# Designing a nanobody against a DUF1488 family protein

The target is a DUF1488 family protein from Burkholderiaceae.

Target sequence: MSSHSLIWAAVPHNSDGVVFQIRIVHGLQRFHVSRRALEDAFDLEPRASDAKQLQHFYSHLTRILARAGEKRSICGSDTVPLQAADFTSTSRESFTSSRHAMA

Starting nanobody, numbered sequentially along the chain: QLQLVESGGGLVQAGGSLRLSCTASGFMASMGWFRQGPGKEREFVASINSFDGSTYYADSVKGRFTISRDNAKNTLYLQMNSLKSEDTAVYYCAAGQNPRMTRASTAHYWGKGTRVTVSS

Computed backbone of the complex, before any changes:
């Protein structure tokens, strides 16, 4: 059972998603959930503002932190990317992707 | 790490004006200014909610100071007018994940500070 707490989150200068840092068992780990991941896996509207991206990140924080904790990389200062595929489960992403096409 | 870099401090006569700037390497839920005068605790000055633009001010600066943000430059400003000797302090830019950051305990990141000296 992983226990992760968010240290900080920010939208970078290029407006590509959210960079954030969590506390993990063996230290701190930085992550980047891309704008594309927020759009494809969490239904963020296209061309969302920085404020909107950050709001959306917080609205889905529990799921994002859970997956980030599972995808931790080697110890160090690397930023681990989170892409849409990282939030796809066989059951969840399949249902969501199919419904997207009905719009 | 979020980086916060202040500038614009200096020596100014009482009754004068000064504008502080803080450049941030990212966008957080709240940004603001705190200050620490000689022999005093760090105190809240002003902050802005990044989501809806709401602003908050300490009573001692209300009506004299204005906080604002340029989202395109990711830069926070503090316009300080009608300066008084009691405004002399090191001013710190701060950022936090609580949209209403009015106490130092709710700030997660701090700049190194910029000194403002108000002479009479």
């Amino acid at each position: 059972m992983s226990s992760h707490s968010l240290i900080w989150a920010a939208v970078p200068h290029n407006s590509d998603g959210v960079v954030f840092q969590i506390r993990i068992v063996h230290g701190l780990q930085r992550f980047h959930v891309s704008r594309r991941a927020l759009e494809d896996a969490f239904d963020l509207e296209p061309r969302a503002s920085d404020a909107k991206q950050l709001q959306h990140f917080y609205s889905h924080l529990t799921r994002i932190l859970a997956r980030a904790g599972e995808k931790r990389s080697i110890c160090g200062s690397d930023t681990v990317p989170l892409q849409a595929a990282d939030f796809t489960s066989t059951s969840r992403e399949s249902f969501t992707s199919s419904r997207h096409a009905m719009a | 790490q979020l980086q916060l870099v202040e500038s614009g401090g200096g020596l100014v006569q009482a009754g004068g004006s000064l504008r502080l700037s803080c450049t941030a390497s990212g966008f957080m839920a709240s940004m603001g200014w705190f200050r620490q005068g000689p022999g005093k605790e760090r105190e809240f000055v002003a902050s802005i909610n990044s989501f809806d633009g709401s602003t908050y001010y300490a009573d001692s600066v209300k009506g004299r100071f204005t906080i604002s943000r340029d989202n395109a430059k990711n830069t926070l400003y503090l316009q300080m007018n009608s300066l008084k000797s009691e405004d002399t302090a090191v001013y710190y830019c701060a950022a936090g994940q609580n949209p209403r950051m009015t106490r130092a305990s709710t700030a997660h990141y701090w700049g190194k500070g910029t000194r403002v000296t108000v002479s009479s």

All structures and outcomes here come from computation, not from experiment.

1. True or false: changing the nanobody's F to Y at position 27 and S to I at position 50 strengthens predicted binding. False; it gets weaker. The changes add a hydroxyl to the first binding loop, CDR1, and remove one from the second, CDR2. Neither this mutant nor the starting design, which is the current lead, docks reliably, so contacts cannot explain the result.

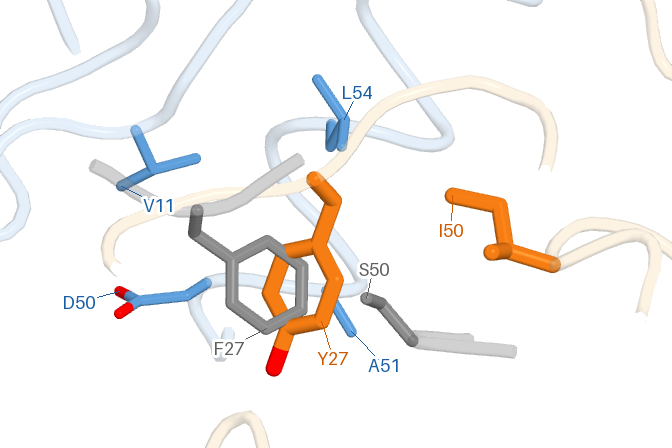
F to Y at position 27 and S to I at position 50, with old side chains gray, new ones orange, and target V11, D50, A51 and L54 blue. These views use one predicted model apiece and draw its polar contacts as dashes; the text goes by what most predictions agree on, which may be fewer bonds.

2. Is the target predicted to be bound less tightly after F to Y at position 51 and Q to G at position 97? Yes, less tightly. Glycine may loosen the third loop, CDR3, but the docking is uncertain and the two effects cannot be separated.

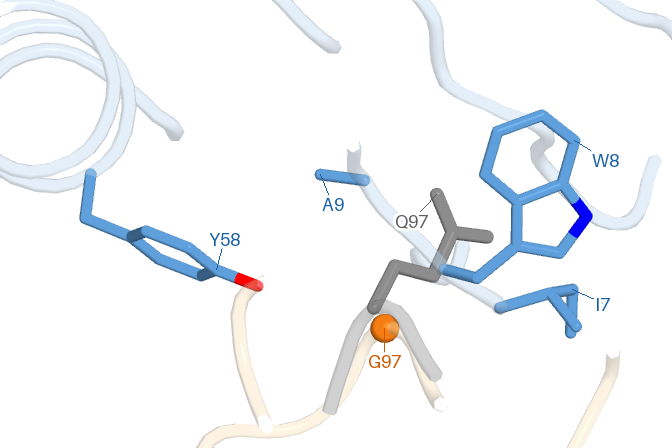
Q to G at position 97, overlaid on the mutant's pose, with target I7, W8, A9 and Y58.

3. Which prediction fits H to M at position 108: better, worse or tie? Worse. A flexible chain replaces a ring at the end of CDR3, with no dependable structure to show why that hurts.

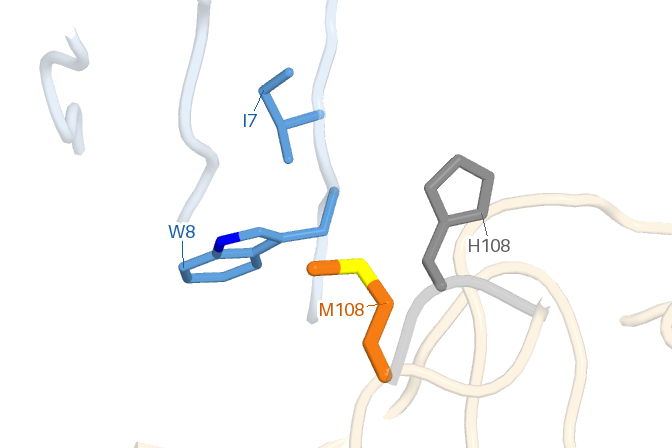
H to M at position 108, with target I7 and W8.

4. Does F to Y at position 51, with G to D at position 53, compromise predicted binding? Yes, it does. CDR2 gains a hydroxyl and a negative charge, though where they would meet the target is unresolved.

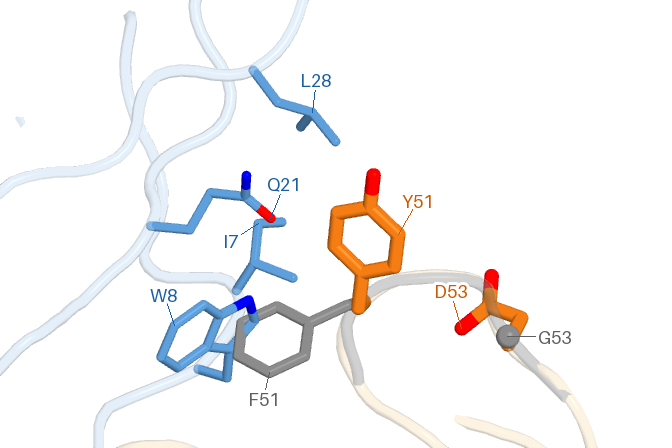
F to Y at position 51 and G to D at position 53, overlaid on the mutant's pose, with target I7, W8, Q21 and L28.

5. Is the mutant with Q to R at position 97 expected to bind worse than the current lead? Yes, worse. Arginine adds length and positive charge to CDR3, but no trustworthy contacts reveal whether either matters.

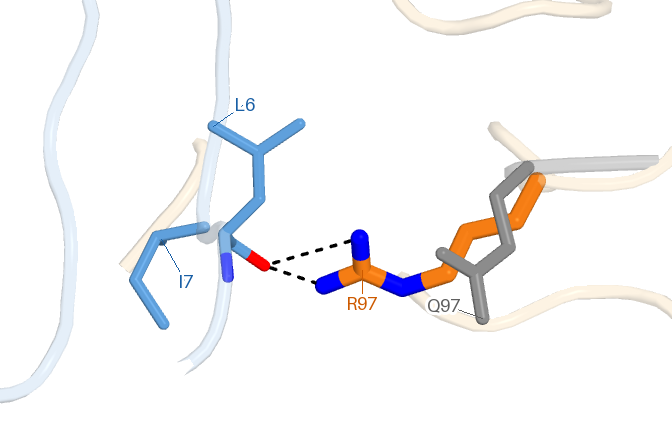
Q to R at position 97, overlaid on the mutant's pose, with target L6 and I7.

6. True or false: F to Y at position 27 alone strengthens predicted binding. False; it is essentially unchanged, and the change is not kept. Docking remains uncertain, but the hydroxyl seems tolerated, which points to the binder's I50, or the pairing, as the first mutant's problem.

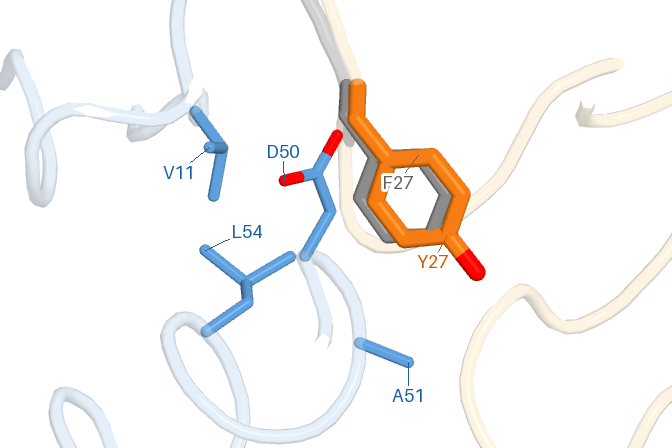
F to Y at position 27, with target V11, D50, A51 and L54.

7. Should we expect looser binding after F to Y at position 51 alone? Yes, looser. This isolates the added hydroxyl as unfavorable, although no settled pose shows why. It may have contributed to the losses in mutants 2 and 4.

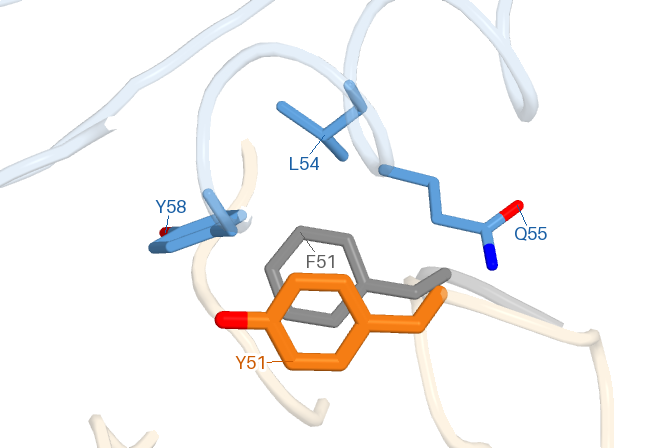
F to Y at position 51, overlaid on the mutant's pose, with target L54, Q55 and Y58.

8. Is the prediction for F to K at position 27, with Q to W at position 97, better, worse or a tie? Worse. CDR1 trades a ring for a charge while CDR3 gains a bulky ring. Without reliable contacts, the cause stays open.

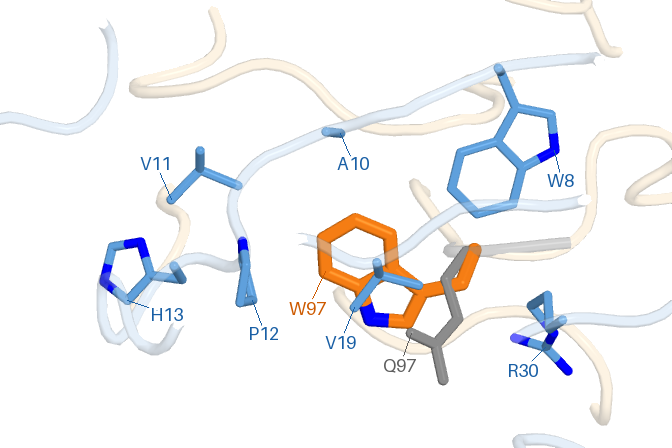
Q to W at position 97, overlaid on the mutant's pose, with target residues including W8, A10, V11 and H13.

9. Does F to Y at position 51, with Q to A at position 97, compromise modelled binding? Yes, it does. The docking is again unsettled, and because the binder's Y51 is unfavorable by itself, this says little about alanine.

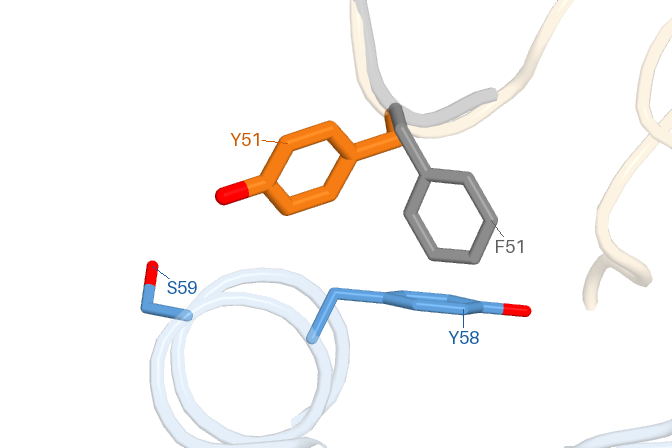
F to Y at position 51, overlaid on the mutant's pose, with target Y58 and S59.

10. Is the mutant with F to N at position 27 a worse predicted binder than the current lead? Yes, worse. Since tyrosine is tolerated here and small, polar asparagine is not, the position may favor an aromatic ring, though neither docks convincingly.

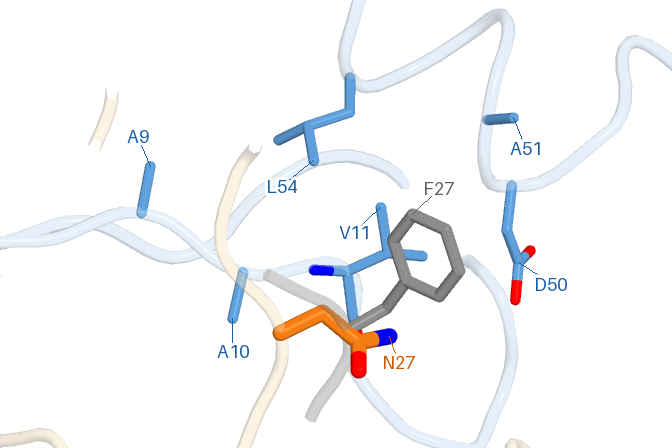
F to N at position 27, with target A9, A10, V11, D50, A51 and L54.

11. True or false: N to P at position 98 strengthens predicted binding. True, it improves, and this mutant becomes the current lead. The nanobody now takes a well-defined position, with its P98 against Y58 on a target helix. Proline restricts the backbone and fits well against aromatic rings, so it may both shape CDR3 and supply a contact.

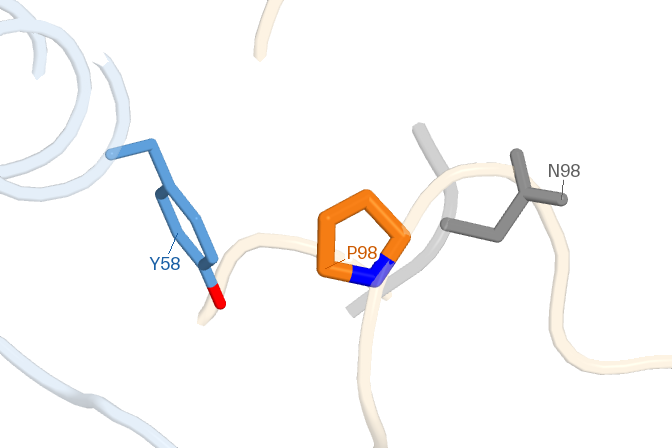
N to P at position 98, with target Y58.

12. Is the target expected to be held less tightly after M to D at position 28? Yes, far less tightly. The current lead's M28 rests against A10 on a target strand, whereas the mutant no longer docks reliably. A short, charged side chain probably suits this nonpolar spot poorly.

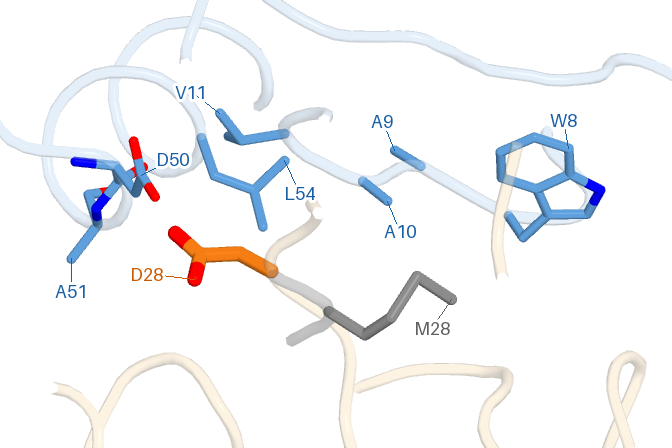
M to D at position 28, overlaid on the earlier pose, with target residues including W8, A9, A10 and V11.

13. Which prediction fits H to F at position 108: better, worse or tie? Better, and the change joins the current lead. The binder's H108 lies against target I7 and W8 and hydrogen-bonds to the I7 backbone; F108 keeps the packing without the bond. The binder's Q97 also loses its bond to that backbone and its close contact with target L6 and I7. A more hydrophobic ring apparently outweighs these losses.

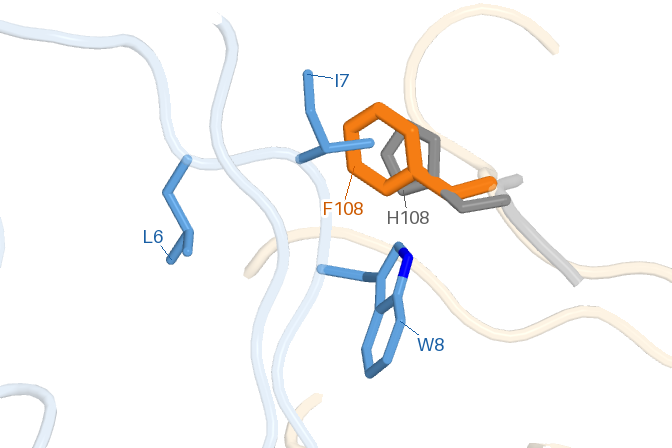
H to F at position 108, with target L6, I7 and W8.

14. Do P to Y at position 98 and F to Y at position 108 compromise predicted binding? Yes, they do. The binder's Y98 gives up proline's contact with target Y58 and finds no lasting replacement, while its Y108 still meets target I7 and W8. A new hydrogen bond from the binder's Q97 backbone to target Y58 does not compensate. Losing proline is a plausible cause, but neither change is tested alone.

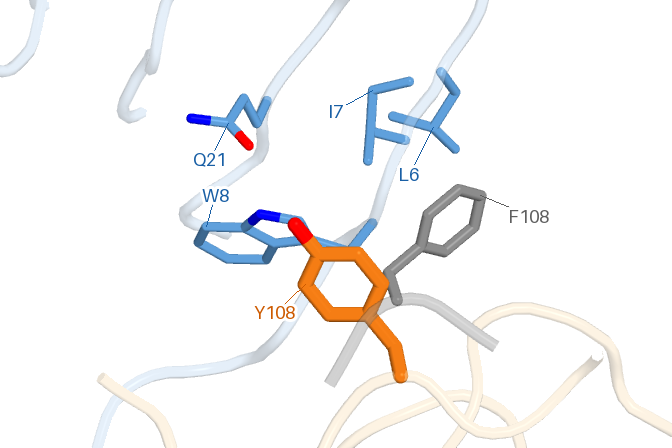
F to Y at position 108, with target L6, I7, W8 and Q21.

15. Is the mutant with S to N at position 50 and Q to H at position 97 predicted to bind worse than the current lead? No, far better, and both changes carry forward. Where the binder's Q97 only grazes target L6 and I7, H97 nestles against L6, W8 and Y58 and hydrogen-bonds to both Y58 and the I7 backbone. Its polar ring thus bridges the target's strand and helix. The binder's N50 merely brushes target A51, where serine has no stable contact, so histidine probably matters more, although the pairing leaves that unproven.

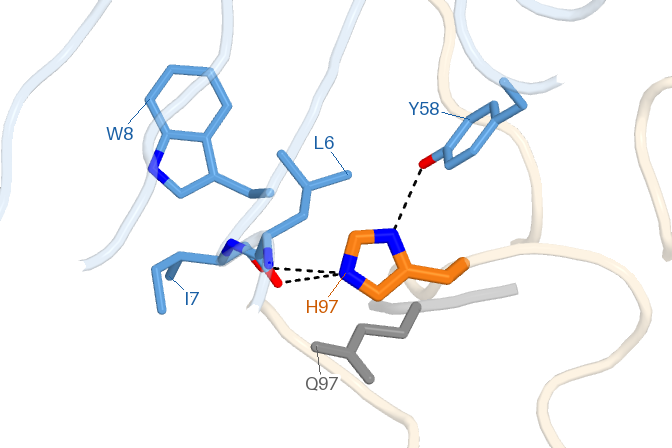
Q to H at position 97, with target L6, I7, W8 and Y58.

16. True or false: F to R at position 27, with M to L at position 28, strengthens predicted binding. False; it gets far weaker. The current lead's F27 sits among target V11, D50, A51 and L54, sharing a backbone hydrogen bond with V11, while its M28 covers target A10. The mutant has no clear placement. Arginine likely suits that largely nonpolar patch badly, though leucine's branched shape could also contribute.

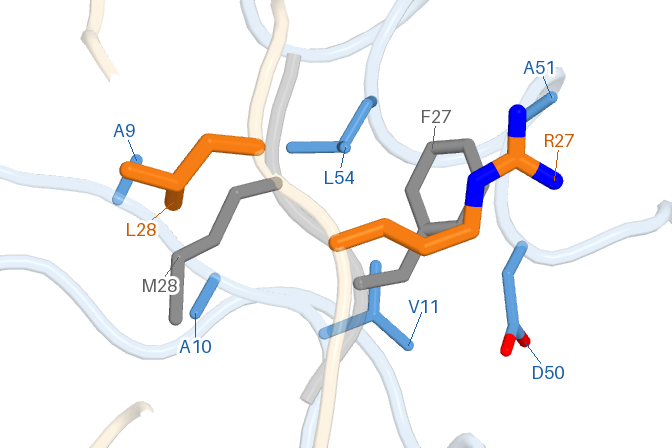
F to R at position 27 and M to L at position 28, with target A9, A10, V11, D50, A51 and L54.

17. Will modelled binding be less tight after F to L at position 51 and T to E at position 106? No, tighter, and both changes enter the current lead. The binder's L51 keeps phenylalanine's contacts with target A51, L54 and Q55 but no longer reaches Y58. Binder position 106 makes no consistent contact before or after. Leucine may fit the helix more comfortably, but the contacts do not clearly explain the gain.

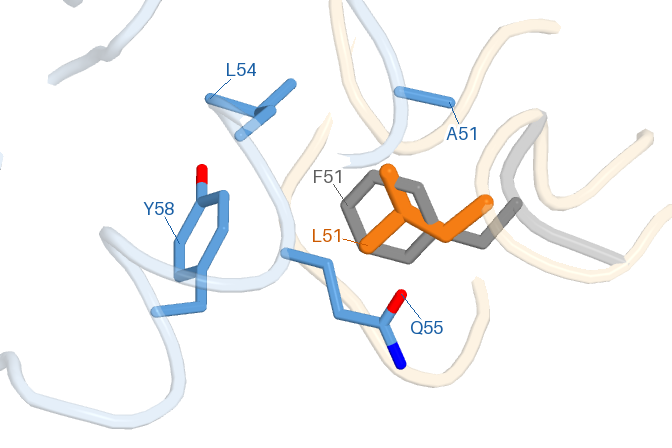
F to L at position 51, with target A51, L54, Q55 and Y58.

18. Is the prediction for A to F at position 29, with F to Y at position 108, better, worse or a tie? Worse, by a wide margin. In the current lead, A29 touches target Y58 and F108 lies against target I7 and W8; the mutant cannot be placed with confidence. Mutant 14 stays docked with Y108, so crowding by a large ring at position 29 is the likelier explanation.

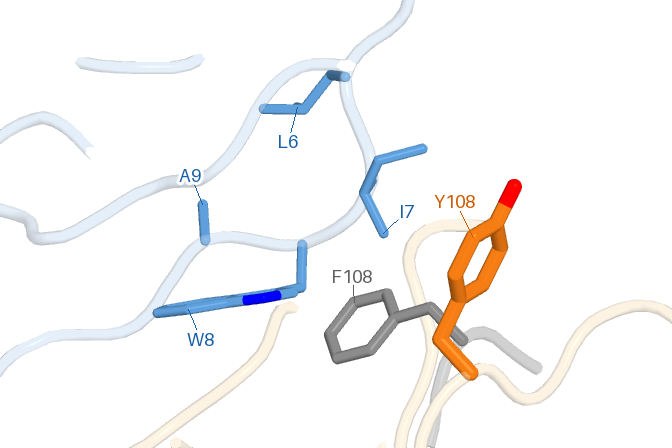
F to Y at position 108, with target L6, I7, W8 and A9.

19. Do G to I at position 26 and F to S at position 27 compromise predicted binding? Yes, severely, and the docking becomes unreliable. Serine is probably too small and polar to replace the binder's F27 against target V11, D50, A51 and L54. The binder's G26 only skims target V11, but isoleucine there could also distort the loop.

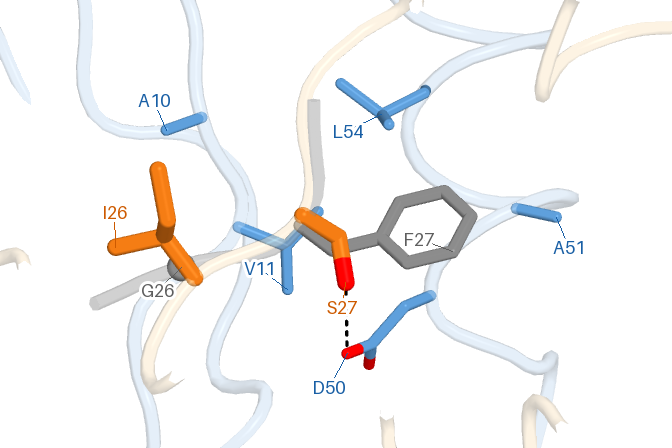
G to I at position 26 and F to S at position 27, with target A10, V11, D50, A51 and L54.

The best design overall is mutant 17, which has a confidently modelled interface and is predicted to bind far better than the start. It carries S to N at position 50, F to L at position 51, Q to H at position 97, N to P at position 98, T to E at position 106 and H to F at position 108.

Final sequence: QLQLVESGGGLVQAGGSLRLSCTASGFMASMGWFRQGPGKEREFVASINNLDGSTYYADSVKGRFTISRDNAKNTLYLQMNSLKSEDTAVYYCAAGHPPRMTRASEAFYWGKGTRVTVSS

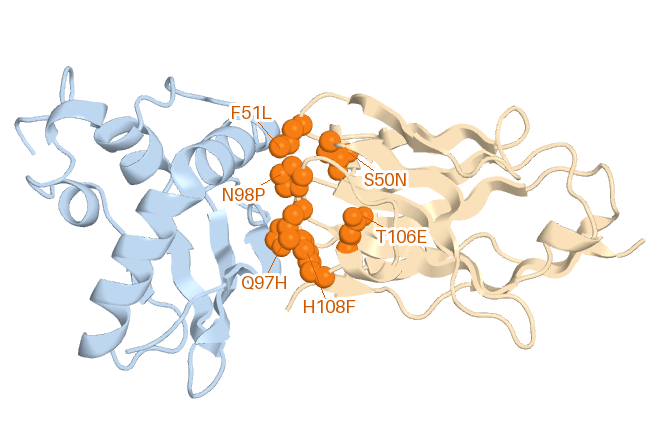
The final complex, with the target pale blue, the binder pale orange and side chains that differ from the start as orange spheres.

The predictions favor a binder that covers both the target's strand from L6 to A10 and its helix from D50 to Y58, mainly with nonpolar side chains. Along the strand, they favor a hydrophobic ring at binder position 108 and methionine at 28, with the binder's L2 also resting on target W8. Toward the helix, they favor an aromatic ring at binder position 27, a small residue at 29, proline at 98 and a nonpolar residue such as leucine at 51. Histidine at 97 links the two surfaces through packing and hydrogen bonds.

The single changes they disfavor in the binder are asparagine at 27, aspartate at 28, tyrosine at 51, arginine at 97 and methionine at 108. Paired changes also argue, less firmly, against serine or a positive charge at 27, bulk at 26 or 29, and giving up the proline at 98.